Minibinder design against an MpsC domain protein

The target is a Na+-translocating membrane potential-generating system MpsC domain-containing protein from unclassified Bacillota.

Target sequence: MMRTKGQIEAEISQAILKFEKEHIGRGPEEIRAFVVADMIVVRERGVLTPAEIHLAATSDGKELIKQFRACLVQNSRMLLTSMIREITGRETVALHSDVCTSSGERVLVFCLDDDVDVLGERGKK

Starting binder sequence: SSVLSKKPPEEQTVDEKRQLFREVWDAQDEVVEEEGGADEELIIELIRFLMEYQMEYFQELQKQLAQ

This is the structural model for those sequences.
């Protein structure tokens, strides 16, 4: 069944949230996915623990937190891209991430091998 | 208190690895709460442990899911 853009976005955010809670033990306070043609942007808020917020008060602590969060994404990359493939049918050709230690937000960007098929855009070529 | 497993990673099941990973995450929160601030050295040690351990955890998880 063809899905709307919003349905696909909800499936992605729910899958990532479930993954983070199951395998990391906690998830963000808010998560939202945006499908933009061949790109998926996932924005998460409230991703830092109180310990990480404490460490982020110094530049060395900020760097450690960014390294740690990047390692989490890199080492779970295959599982994350498998979830995207299951939902969209598209392969991920690049995955970018960054955490903002001052806001406690994280962004993930999945760059895909083709546009995501969405209901209402199928007639456009 | 120590939440680190004494069992080597290669002898742990995926579920045991997940539980240890969660315990170390939770230990971060306890250190901050107990100190009324933070024991920065302990927090750094816990984060470095998580960075090393999570690679083996996700590698084993990916292996199980590929079956």
């Amino acid at each position: 069944m063809m899905r709307t853009k919003g349905q696909i976005e909800a499936e992605i955010s729910q899958a990532i949230l479930k993954f983070e809670k199951e395998h990391i033990g906690r998830g963000p306070e808010e998560i939202r996915a945006f499908v933009v043609a061949d790109m998926i942007v996932v924005r998460e808020r409230g991703v830092l623990t109180p310990a990480e917020i404490h460490l982020a008060a110094t530049s060395d602590g900020k760097e450690l937190i960014k390294q740690f969060r990047a390692c989490l994404v890199q080492n779970s990359r295959m599982l994350l891209t498998s979830m995207i493939r299951e939902i969209t049918g598209r392969e991920t050709v690049a995955l970018h991430s960054d955490v903002c230690t001052s806001s406690g937000e994280r962004v993930l960007v999945f760059c895909l091998d083709d546009d995501v098929d969405v209901l209402g855009e199928r007639g456009k070529k | 208190s120590s939440v680190l497993s004494k069992k080597p990673p290669e002898e742990q099941t995926v579920d045991e690895k997940r539980q240890l990973f969660r315990e170390v995450w939770d230990a971060q929160d306890e250190v901050v709460e107990e100190e009324g601030g933070a024991d920065e050295e302990l927090i750094i040690e816990l984060i470095r442990f998580l960075m090393e351990y999570q690679m083996e955890y996700f590698q084993e998880l990916q292996k199980q899911l590929a079956q």

Every structure and binding outcome here is computed, and none is measured.

Candidate 1. The thing to know about W25->D is that it is predicted to weaken the interaction with the target. The edit trades a large aromatic in the binder's first helix for a small acid. Neither version docks reliably, so contacts cannot explain the drop, and the starting design stays.

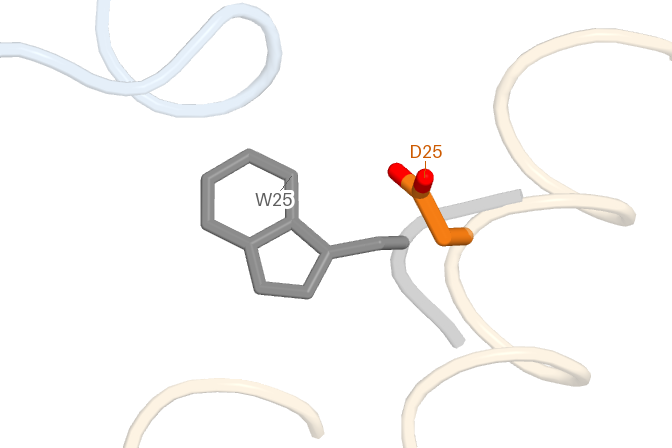
W25->D, with the old binder laid onto the new pose and no target residue near enough to draw; close-ups show old side chains in gray, new ones in orange and target residues in blue. These views use one predicted model apiece and draw its polar contacts as dashes; some don't hold up in repeat predictions, and the text doesn't count them.

Candidate 2. Where L50->W and Y57->S are made, the binder's predicted affinity slips. The second helix gains bulk at one position and loses a ring at another. The binding mode remains uncertain, neither edit can be blamed alone, and both are dropped.

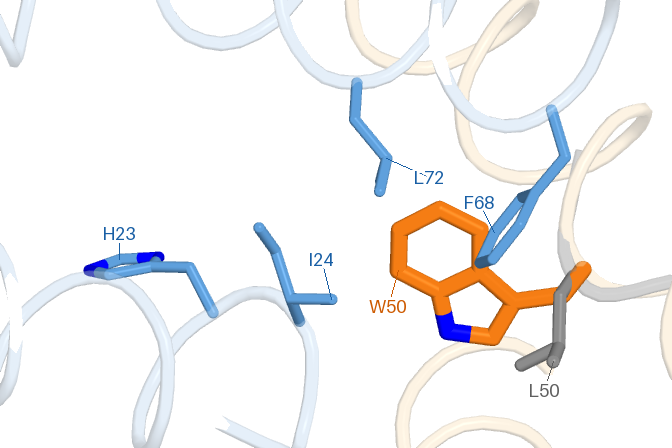
L50->W, with target H23, I24, F68 and L72.

Candidate 3. Introducing Q54->N and F58->I leaves predicted affinity about unchanged. Both shrink side chains in the second helix, but with no dependable placement before or after, this says little about either position. The starting design is still the best design so far.

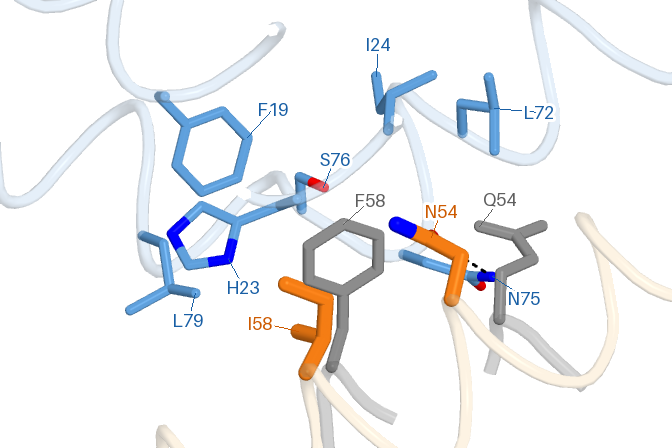
Q54->N and F58->I, with target F19, H23, I24, L72, N75, S76 and L79.

Candidate 4. Our model suggests that F21->I with Q62->M greatly enhances recognition of the target. The binder now docks convincingly. Its M62, late in the second helix, rests against target M78 and L79, while its I21, in the first helix, only grazes target I24. Methionine plausibly suits that nonpolar patch better than glutamine, though the edits are not tested apart. Both are carried forward.

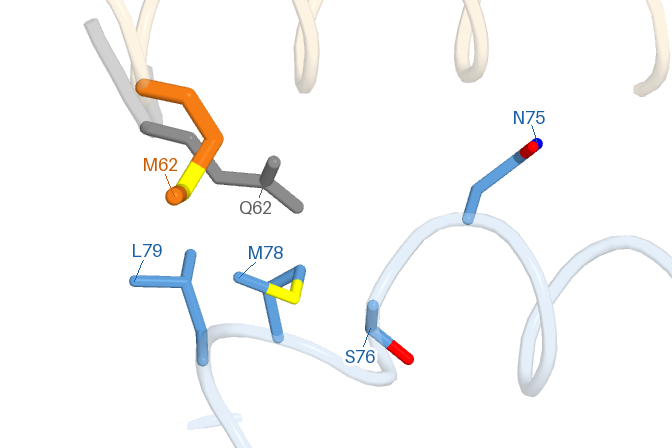
Q62->M, with target N75, S76, M78 and L79.

Candidate 5. The thing to know about I47->M and L61->Y is that they leave the predicted interaction about where it was. In the second helix, M47 keeps isoleucine's contacts with target L64 and F68 and adds L55, while Y61 meets target H23 and L79 as leucine did. Elsewhere, gains such as a backbone hydrogen bond from binder M51 to target N75 may offset losses such as the bond from binder Q28 to target T49. Neither edit is kept.

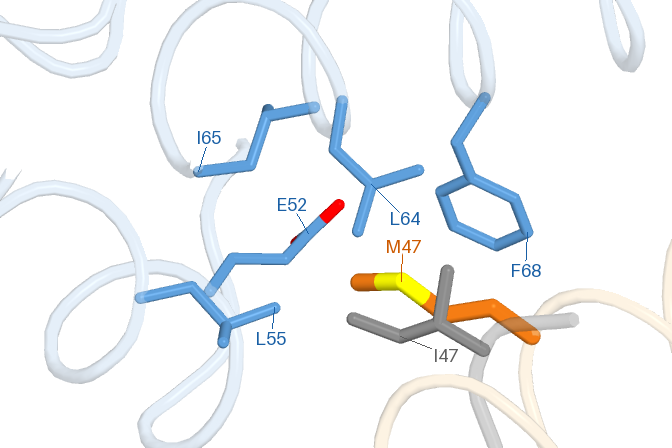
I47->M, with target E52, L55, L64, I65 and F68.

Candidate 6. Where E11->D and W25->A are made, predicted affinity falls sharply. Binder position 11, in a loop, has no lasting target contact either way. Binder W25, however, hydrogen-bonds to the backbone of target I24 and lies against target G25, R26, T49 and F68, whereas alanine only brushes R26. The salt bridge from binder D26 to target R26 also goes. Losing the indole, which supplies both a broad surface and a hydrogen-bond donor, is the likelier cause. The pair is dropped.

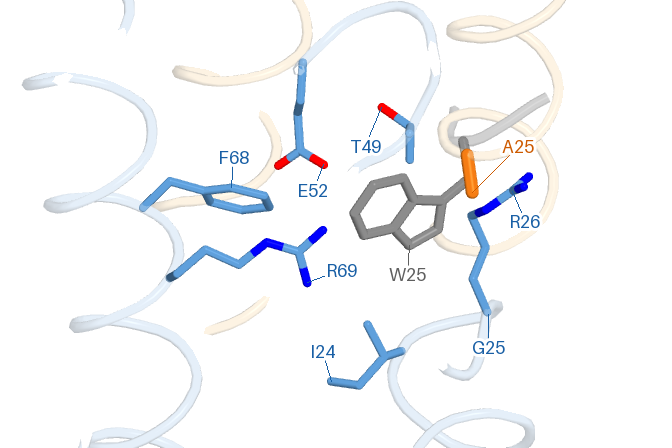
W25->A, with target I24, G25, R26, T49, E52, F68 and R69.

Candidate 7. Introducing I47->L decreases predicted affinity. Isoleucine touches target L64 and F68, but leucine retains only F68. Since the methionine of candidate 5 also reaches L64, the inference is that this site needs a hydrophobic side chain shaped to span both residues. The binder keeps I47.

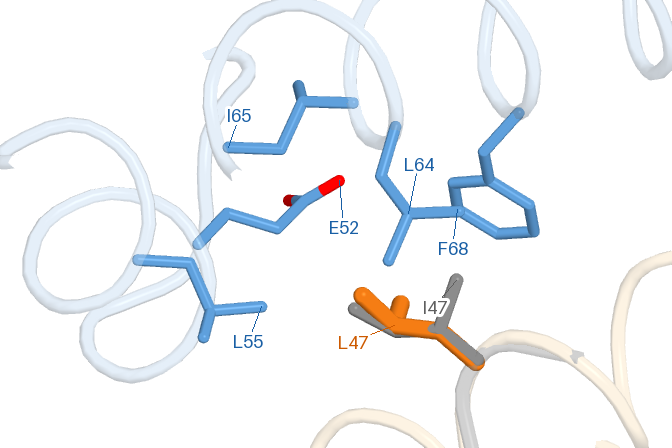
I47->L, with target E52, L55, L64, I65 and F68.

Candidate 8. Our model suggests that Q28->M enhances recognition of the target. In the first helix, glutamine hydrogen-bonds to target T49 and sits against A51, while methionine gives up the bond and only skims A51. These contacts do not explain the gain. This becomes the best design so far.

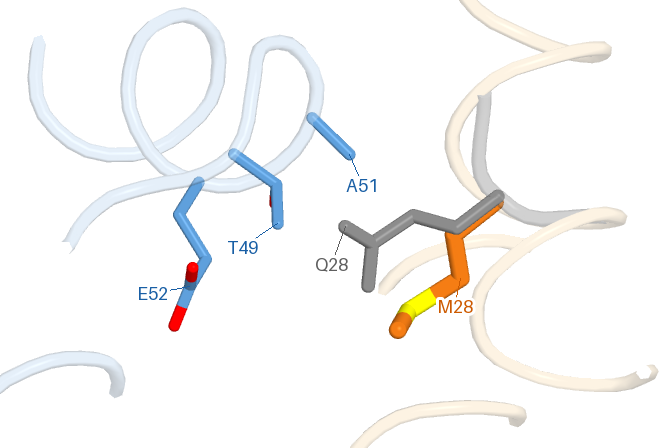
Q28->M, with target T49, A51 and E52.

Candidate 9. The thing to know about D29->Y and G37->Y is that they greatly weaken the predicted interaction. Binder D29, in the first helix, exchanges a salt bridge with target R26 for tyrosine's contact with target P50. In the loop between the binder's helices, replacing G37 removes a backbone hydrogen bond to target H54. The lost charge pair, the loss of glycine's flexibility or both could be responsible. Neither edit is kept.

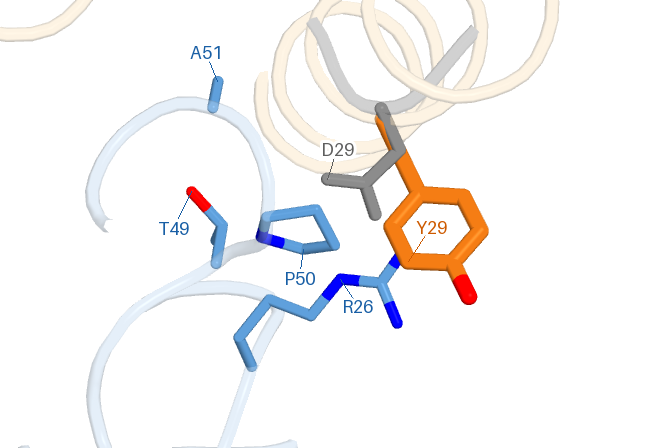
D29->Y, with target R26, T49, P50 and A51.

Candidate 10. Where R48->K is made, predicted affinity is preserved. This second-helix position stays positive and makes no persistent target contact with either side chain. A new hydrogen bond from binder R22 to the backbone of target E22 brings no clear benefit, and R48 stays.

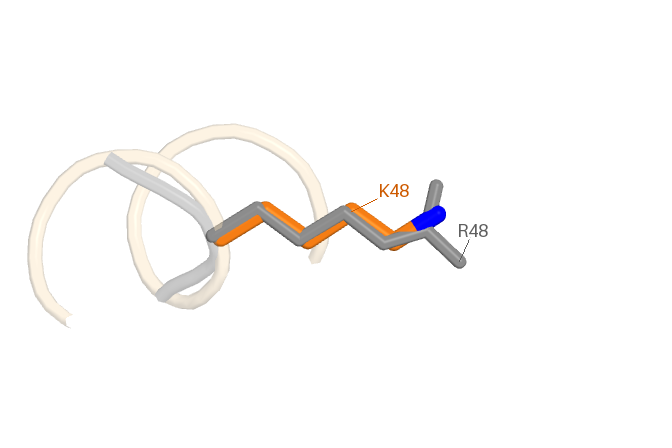
R48->K, with no target residue near enough to draw.

Candidate 11. Introducing M28->V and F58->M sharply decreases predicted affinity. Binder V28 sits more firmly on target A51 than methionine does. Binder F58, though, touches target F19, H23, I24, N75, S76 and L79, and M58 loses I24, S76 and L79. Hydrogen bonds from binder E40 to target H54 and from binder Q54 to the backbone of target I24 also vanish. A flexible chain probably fills this site less well than a ring, although the valine's share is unknown. Both edits are dropped.

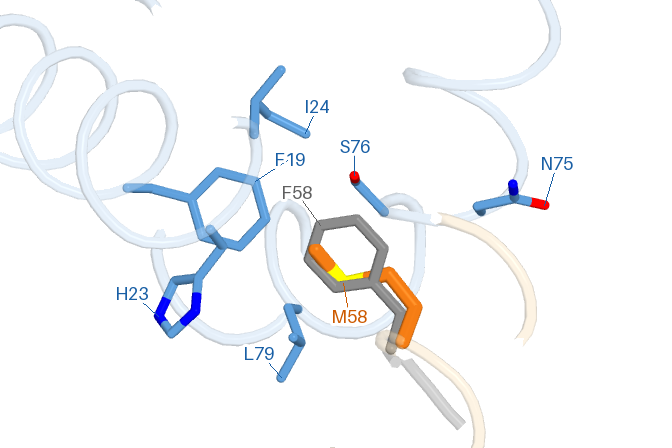
F58->M, with target F19, H23, I24, N75, S76 and L79.

Candidate 12. Our model suggests that D26->F with Y57->D strongly hinders recognition of the target. Binder D26 loses its salt bridge with target R26, and binder Y57 loses both its hydrogen bond and its packing with target H23. Neither replacement finds a stable partner. Either loss could matter, and new contacts at binder W25 and M28 evidently do not compensate. The best design so far is unchanged.

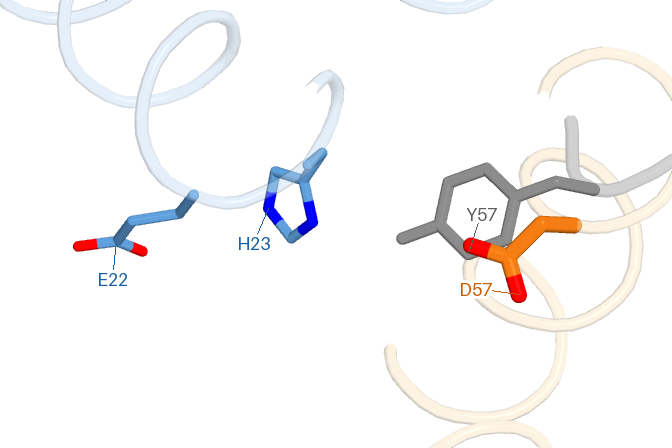
Y57->D, with target E22 and H23.

Candidate 13. The thing to know about I43->L and Q54->F is that they strengthen the predicted interaction. Binder L43, in the second helix, meets target A51 and L55 just as isoleucine does. Binder position 54 gives up a hydrogen bond to the backbone of target I24, but extends its packing from target L72 to I24 and F68 as well. Filling this hydrophobic site with a ring is the likelier source of the gain, though it is not isolated, and binder I47 and R48 also pick up target I65 and L64, respectively. Both edits are carried forward.

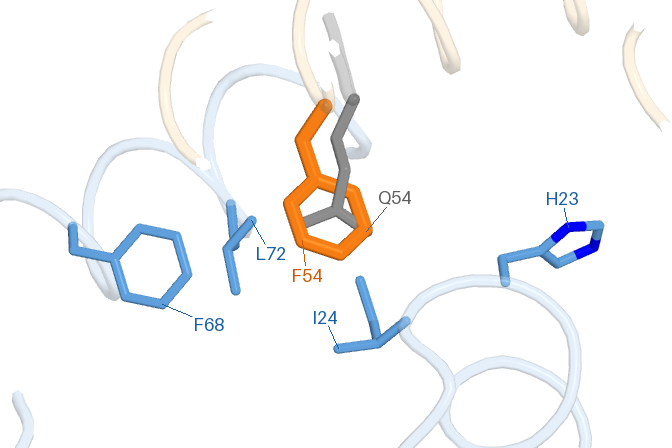
Q54->F, with target H23, I24, F68 and L72.

Candidate 14. Where Q59->K is made, predicted affinity holds level. Neither side chain at this second-helix position engages the target, which probably explains why the added charge is tolerated. Contacts with target A51 and H54 shift elsewhere to no net effect, and the edit is not kept.

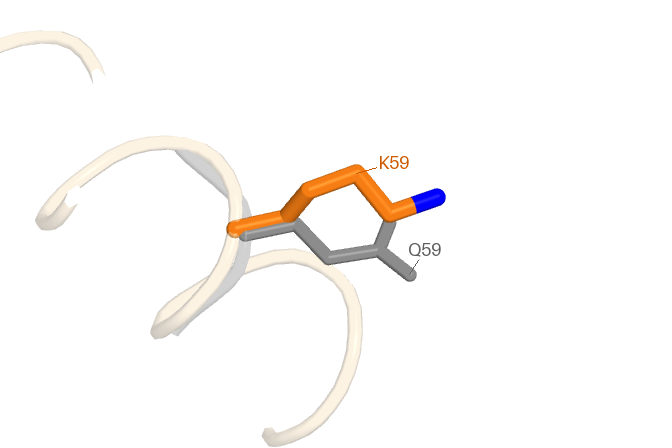
Q59->K, with no target residue near enough to draw.

Candidate 15. Introducing V14->P and E56->K leaves predicted affinity essentially unchanged. Binder position 14, early in the first helix, and position 56, in the second, make no sustained target contact before or after. That may be why a proline and a charge reversal pass, even though some contacts lapse, including binder F54 with target F68. Neither is adopted.

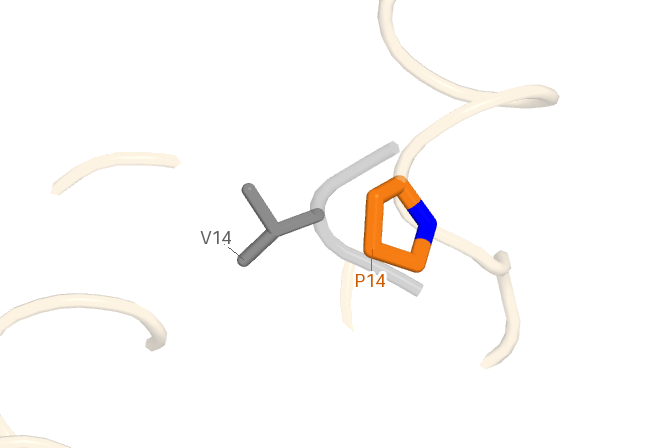
V14->P, with the old binder laid onto the new pose and no target residue near enough to draw.

Candidate 16. Our model suggests that L50->S hinders recognition of the target. Serine still touches target F68, but a small polar group likely covers that ring less well than leucine. Binder M28 and R48 also lose contact with target A51 and L64, respectively. The binder keeps L50.

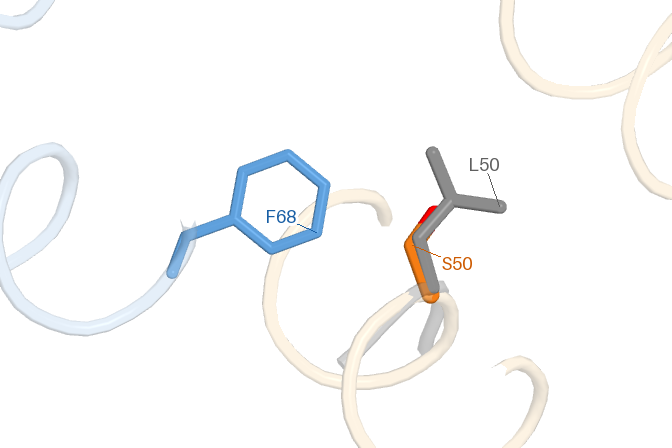
L50->S, with target F68.

The overall best is candidate 13, which carries F21->I, Q28->M, I43->L, Q54->F and Q62->M. It docks with confidence and is predicted to bind far better than the starting design.

Final binder sequence: SSVLSKKPPEEQTVDEKRQLIREVWDAMDEVVEEEGGADEELLIELIRFLMEYFMEYFQELMKQLAQ

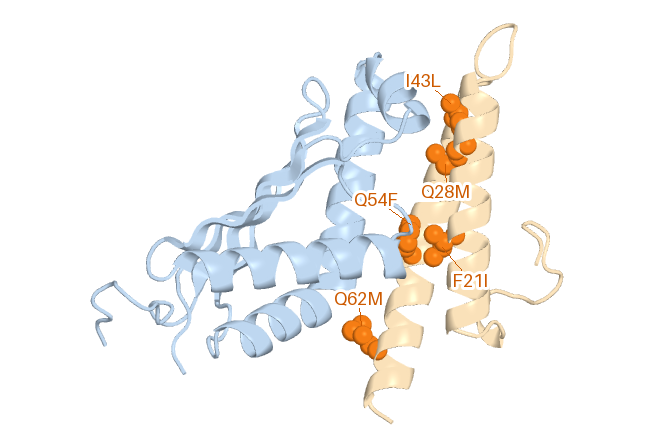
The final complex, with the target in pale blue, the binder in pale orange and side chains that differ from the start as orange spheres.

For this target, the predictions favor a long hydrophobic face on the binder's second helix. Binder L43, I44 and I47 cover the patch around target L55 and L64, and binder L50, M51 and F54 gather around target F68. Binder F58 fills the site lined by target F19, H23, I24 and L79, while binder L61 and M62 continue the face over target L79. The favored choices are aromatic rings at binder 54 and 58, leucine at 50, methionine at 62, and a side chain at 47 that reaches both target L64 and F68.

Around that face, the predictions favor binder W25 bonded to the backbone of target I24, acids at binder 26 and 29 for target R26, binder Y57 against target H23, and binder E40 at target H54. Methionine is preferred to glutamine at binder 28, for no evident reason. Much of this evidence comes from paired edits or from contacts alone, so individual contributions remain uncertain.

The predictions argue against shrinking binder W25 or L50 and against leucine at 47. More tentatively, they disfavor removing the rings at 57 and 58, the acids facing target R26, or the loop glycine at 37. Binder positions 14, 48, 56 and 59 tolerate the substitutions tried, with no predicted gain.